User: The target is a DUF433 domain-containing protein from a Chloroflexota bacterium.

Target sequence: MLVFEKEQVPLHYDKYGAVRVIGSRVTLDTIVSFFEQGESPEEIVDGFPTLRRADVYAIVSYYLKNKTAVRAYLREREKRAKTLRKKVETRSNTRDLKKRLLARQTAK

Starting nanobody, numbered sequentially: QVQLQESGGGLVQAGGSLRLSCAVSGIIFSILIMYWYRQAPGKQRELVAIIRDDGSTAYADSAKGRFTISRDNTKNTVYLQMDNLKPEDTAVYYCNAKDDKTRYWGQGTQVTVSS

Backbone model:
Amino acid sequence: MLVFEKEQVPLHYDKYGAVRVIGSRVTLDTIVSFFEQGESPEEIVDGFPTLRRADVYAIVSYYLKNKTAVRAYLREREKRAKTLRKKVETRSNTRDLKKRLLARQTAK
Amino acid sequence: QVQLQESGGGLVQAGGSLRLSCAVSGIIFSILIMYWYRQAPGKQRELVAIIRDDGSTAYADSAKGRFTISRDNTKNTVYLQMDNLKPEDTAVYYCNAKDDKTRYWGQGTQVTVSS
């Protein structure tokens, strides 16, 4: 006899607030990104060996039913990522400048 | 005959950068969807990045923020700029192209990142 119960979406928050597939390091961001670029759930599964077929289809279904909430989540993630990149770039630029100044001093 | 030829691989220290190239011949490049995959020793091949014919892109988690896919339709070439490389990025990197019906694979280029 078939039973029709609600199934949990195979997603969880990691300790840094990123939503990931249960049993994989792949994020919701990645699945949605490739899906929005026209990749089918089958193509996504084939591209990420740690993903299970049933999970990818469930996640794409969840996204299609919850676009507003997922897009808001993804926008906030991108905003945080841009901020972190700027901080790293600033520190790298400072190190590079210092390295060049020291090199000029020794090249004399 | 359709050919995809990767280049630009090599040995690099952790934190370093490499730029991979994939030259495409024998097909109209501007209509292709281009991909980079990689395969680490003992692992299955995994998707790294996509660039569509309109230039829009997507990235795997391992690549996001560090790798940039781009294309130059005048040179029939797709690129993967890899920055802040880590030992776990060590793999054979494969170029892949898709038209409406067929996927085409390159032979791969080795990237080795030493600690």

All structures and effects on binding here are computed predictions, not measurements.

Should I expect the binder replacements Ala58→Tyr + Tyr59→Met to boost binding?

Reply: No, expect a large decline. In the binder's CDR2, Ala58 rests against target Ser33, Phe34 and Gln37, while Tyr59 grazes target Thr30 and Phe34. The variant has no reliable binding pose. Tyrosine may be too bulky at 58, but this step cannot separate the replacements. The starting design remains the running best.

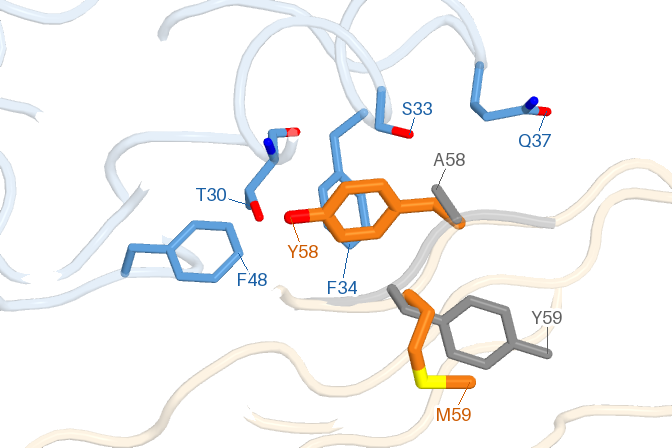
Ala58→Tyr + Tyr59→Met overlaid on the earlier pose near target Ser33, Phe34 and Gln37, with old side chains gray, new ones orange and target residues blue. These views use one predicted model apiece and draw its polar contacts as dashes; some don't hold up in repeat predictions, and the text doesn't count them.

User: What's the likely effect of Ser56→Tyr + Thr57→His?

Reply: Likely a large loss in binding, so neither is kept. Binder Ser56 hydrogen-bonds to target Gln37, which Thr57 only brushes. With two rings in their place, the nanobody cannot be placed confidently, perhaps because they crowd that glutamine.

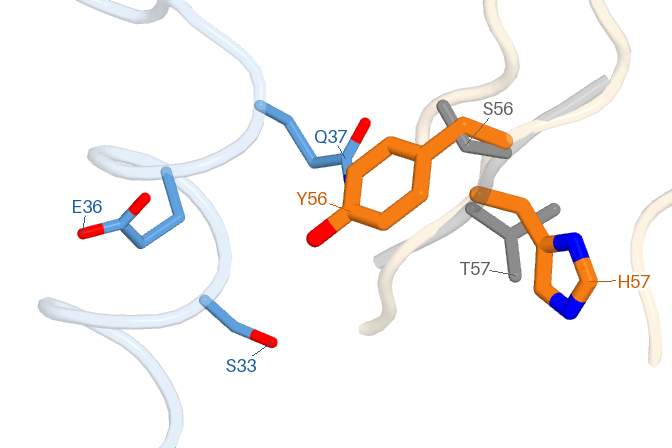
Ser56→Tyr + Thr57→His overlaid on the earlier pose near target Ser33, Glu36 and Gln37.

User: Estimate whether Ala58→Ser + Arg103→Trp improves, impairs, or maintains binding.

Reply: Likely impairs it severely, and both are dropped. Arg103 in CDR3 forms salt bridges with target Glu39 and Glu43, which tryptophan cannot do, while serine would bring a hydroxyl near target Phe34. Either could explain why no dependable pose emerges.

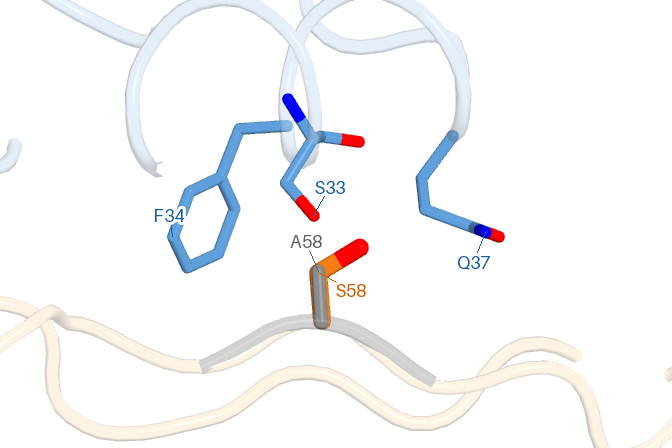
Ala58→Ser overlaid on the earlier pose near target Ser33, Phe34 and Gln37.

User: Judge the Thr57→Ser variant: does binding to the target drop?

Reply: No, predicted binding climbs. Binder position 57 goes from skimming target Gln37 to hydrogen-bonding it through the backbone, and binder Ile50 now also rests against Gln37. Removing threonine's methyl may let CDR2 settle closer. Ser57 joins the running best.

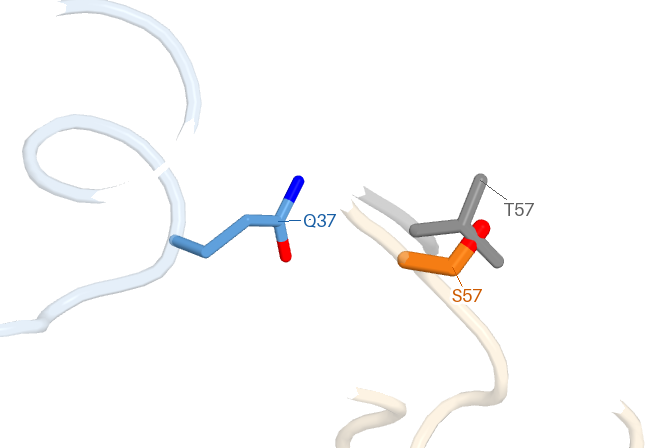
Thr57→Ser beside target Gln37.

User: Should I expect Ser57→Thr + Lys101→Ser to boost binding?

Reply: No, expect a decline. The backbone hydrogen bond to target Gln37 survives with threonine, and CDR3 position 101 has no lasting target contact either way, so the contacts don't explain the loss. It does agree with the earlier preference for Ser57. Neither replacement is kept.

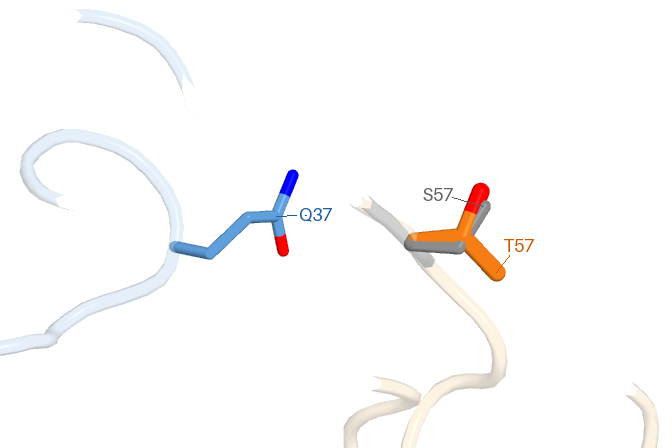
Ser57→Thr beside target Gln37.

User: What's the likely effect of Ile50→Tyr + Ala58→Val?

Reply: Likely a large loss in binding, leaving the running best unchanged. Binder Ile50 lies against target Phe34, Gln37 and Glu39, and Ala58 against target Ser33 and Phe34. Enlarging both leaves no convincing pose, which suggests there is little spare room around Phe34.

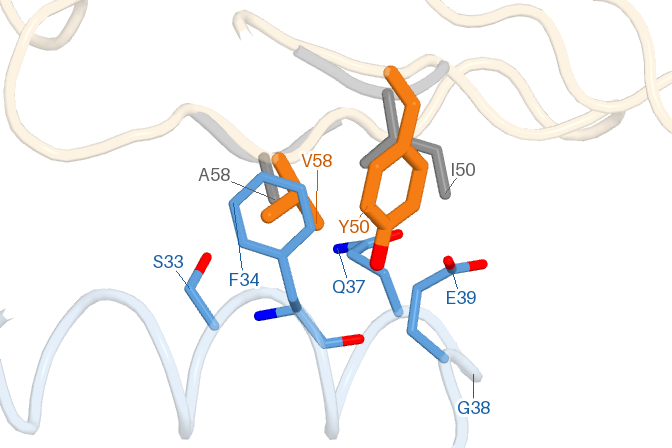
Ile50→Tyr + Ala58→Val overlaid on the earlier pose near target Phe34, Gln37 and Glu39.

User: Estimate whether Arg52→Asn improves, impairs, or maintains binding.

Reply: Likely impairs it severely, so Arg52 stays. This CDR2 arginine leans on target Gln37, and with asparagine the pose becomes uncertain. In this design, the longer reach or the positive charge may be needed.

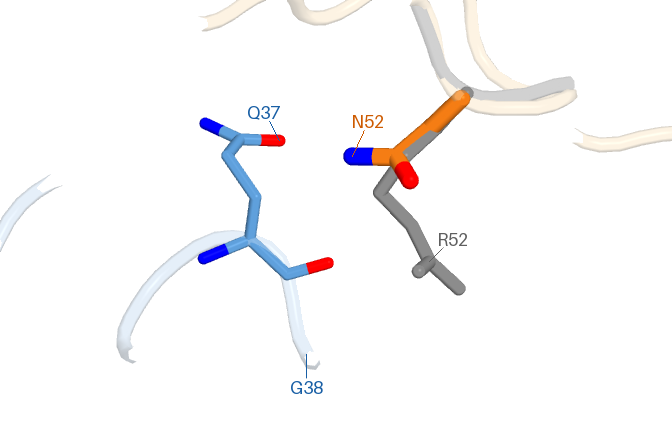
Arg52→Asn overlaid on the earlier pose near target Gln37 and Gly38.

User: Judge the Ser56→Arg + Ala58→Ser variant: does binding drop?

Reply: Yes, it is predicted to drop, and both are discarded. Binder Ser58 keeps alanine's contact with target Phe34 and adds hydrogen bonds to target Ser33 and Gln37. Arg56, however, loses serine's bond to Gln37 and only grazes it and target Glu36. The new bonds may not repay that loss or the cost of burying a hydroxyl.

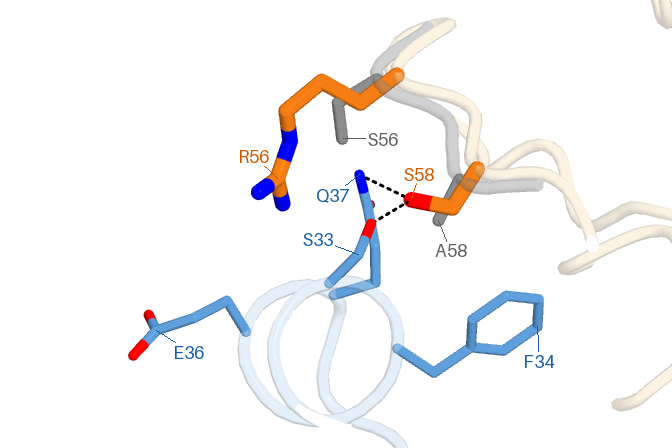
Ser56→Arg + Ala58→Ser near target Ser33, Phe34, Glu36 and Gln37.

User: Should I expect Ile28→Thr + Ile33→Lys to boost binding?

Reply: Yes, a boost is likely. Neither CDR1 isoleucine consistently touches the target, nor does Thr28. Lys33 forms a salt bridge with target Glu39, while binder Arg103 loses its own bridge to that residue. The new charge pair is a plausible cause, though this step doesn't isolate it. Both replacements enter the running best.

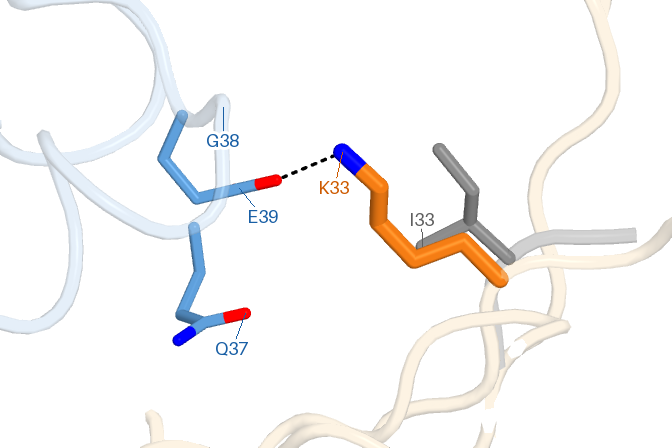
Ile33→Lys near target Gln37, Gly38 and Glu39.

User: What's the likely effect of Lys33→Leu?

Reply: Likely a loss in binding. Leucine gives up the salt bridge to target Glu39 and finds no stable contact. Binder Arg103 regains its bridge to Glu39 and binder Lys64 hydrogen-bonds to target Thr30, but these apparently fall short. That points to the value of Lys33, which stays.

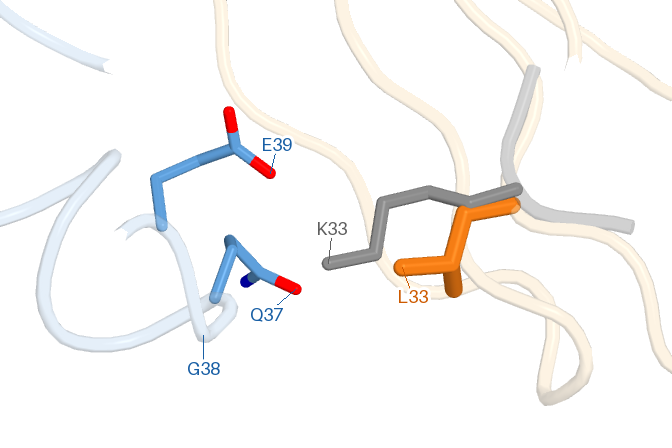
Lys33→Leu near target Gln37, Gly38 and Glu39.

User: Estimate whether Lys33→Asn + Ala58→Val improves, impairs, or maintains binding.

Reply: Likely impairs it severely, so the running best stands. No trustworthy pose remains. Neutral asparagine cannot form the salt bridge with target Glu39, and branched valine may crowd target Ser33 and Phe34 where alanine fits. Either could be responsible.

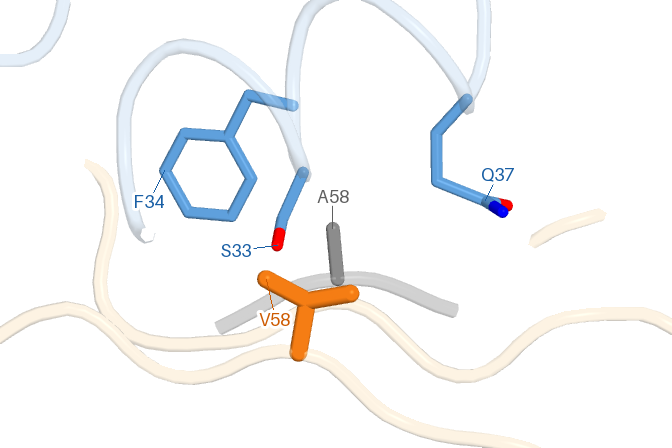
Ala58→Val near target Ser33, Phe34 and Gln37.

User: Judge the Arg52→Asn + Asp100→Ser variant: does binding drop?

Reply: No, it climbs in the prediction, and both are carried forward. Where Arg52 simply rests on target Gln37, Asn52 hydrogen-bonds to its backbone and side chain. Binder Lys33 also nestles against target Glu39, and binder Lys64 bonds to target Thr30. CDR3 position 100 has no persistent contact before or after.

Asn52 alone fares badly in the earlier design, so context seems to matter. Lys33 may now supply the positive charge, or removing Asp100 may ease repulsion from this acidic patch.

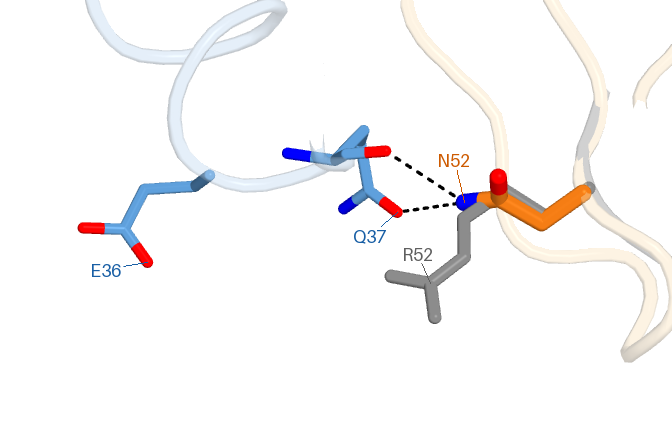
Arg52→Asn near target Glu36 and Gln37.

User: Should I expect Asn52→Ser + Ala58→Tyr to boost binding?

Reply: No, expect a steep decline, and neither is kept. The variant lacks a reliable pose. Serine may be too short to reproduce asparagine's bonds to target Gln37, and tyrosine probably overfills alanine's space against the target helix.

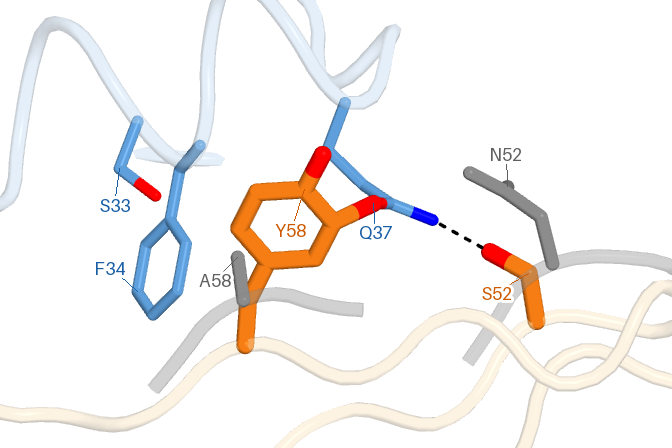
Asn52→Ser + Ala58→Tyr near target Ser33, Phe34 and Gln37.

User: What's the likely effect of Ser57→Ala?

Reply: Likely no real change. In the running best, Ser57 only brushes target Gln37, and alanine does the same, so the hydroxyl appears dispensable. Ser57 is retained.

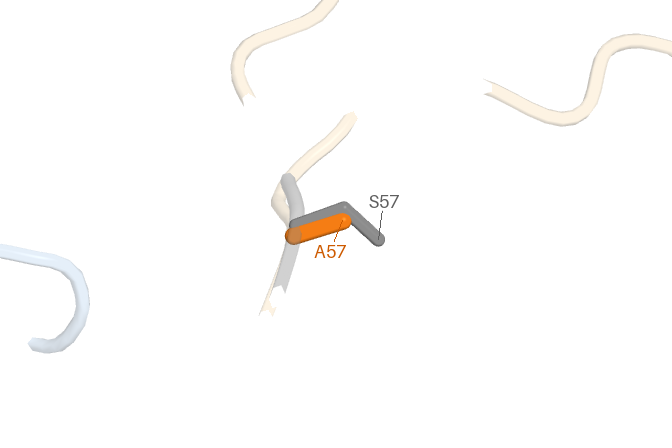
Ser57→Ala, with no target residue close enough to draw.

User: Estimate whether Tyr35→Glu + Arg103→Thr improves, impairs, or maintains binding.

Reply: Likely impairs it severely, so both are dropped. Tyr35 in CDR1 presses against target Glu39 and hydrogen-bonds to it, while binder Arg103 by now only skims target Glu39 and Glu43. The variant cannot be placed with confidence. Adding a negative charge and removing a positive one near these glutamates plausibly causes repulsion.

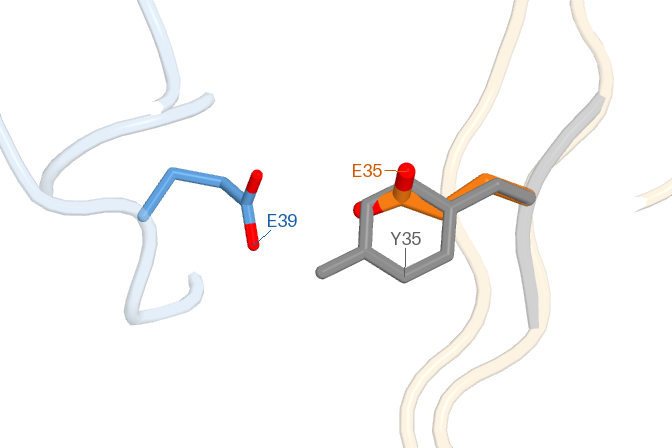
Tyr35→Glu overlaid on the earlier pose beside target Glu39.

User: Judge the Asn52→Arg + Ser57→Ala variant: does binding drop?

Reply: Yes, expect a drop, so neither is kept. Arg52 touches target Gln37 without asparagine's hydrogen bonds, and Ala57 still only grazes it. Binder Ile50 gains contact with Gln37, but Ala58 loses it, and Lys33 sits less snugly on target Glu39. Since Ser57→Ala alone changes little, losing Asn52 is the likelier cause.

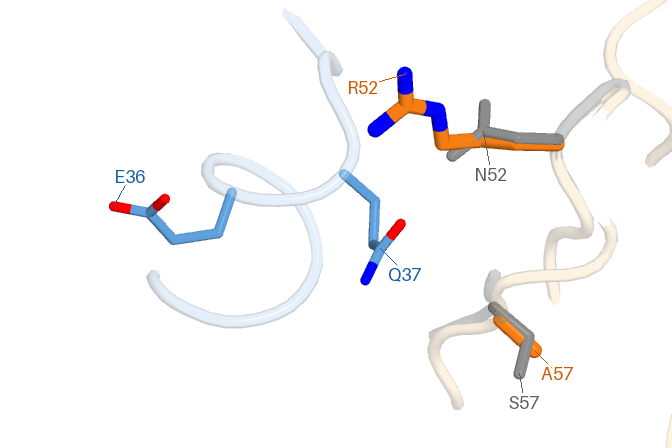
Asn52→Arg + Ser57→Ala near target Glu36 and Gln37.

User: Which design comes out best overall?

Reply: The one carrying Ile28→Thr + Ile33→Lys + Arg52→Asn + Thr57→Ser + Asp100→Ser. It is predicted to bind far better than the starting nanobody, with a confidently modelled interface.

Final sequence: QVQLQESGGGLVQAGGSLRLSCAVSGITFSILKMYWYRQAPGKQRELVAIINDDGSSAYADSAKGRFTISRDNTKNTVYLQMDNLKPEDTAVYYCNAKDSKTRYWGQGTQVTVSS

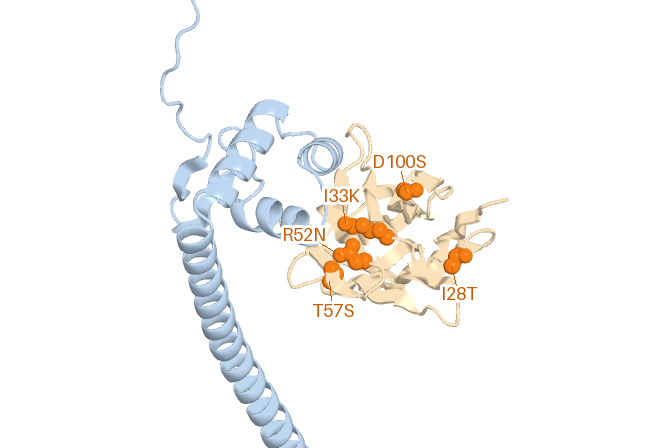
The final complex, with the target pale blue, the binder pale orange and side chains that differ from the start as orange spheres.

User: What does this target want from a binder?

Reply: The predictions favor positive or hydrogen-bonding partners for its glutamates: binder Lys33 and Tyr35 at target Glu39, and binder Lys98 at target Glu43. Around target Gln37 they favor compact polar residues, namely binder Ser56 and Asn52, the latter only in the design that also has Thr28, Lys33 and Ser100. Serine or alanine suits position 57, while nonpolar Ile50 and small Ala58 cover target Phe34.

The binder's framework supplies contacts that no step varies. Leu47 meets target Phe34, Gly47 and Phe48, Ala60 meets Phe48, and Gln44 and Glu46 meet Pro49. Binder Asp61 hydrogen-bonds to target Thr27 and, along with Lys64, to Thr30.

The predictions disfavor trading Lys33 for a neutral residue. They also argue against larger side chains at binder positions 50, 56, 57 and 58, or an acid at 35, although that evidence comes mostly from paired replacements.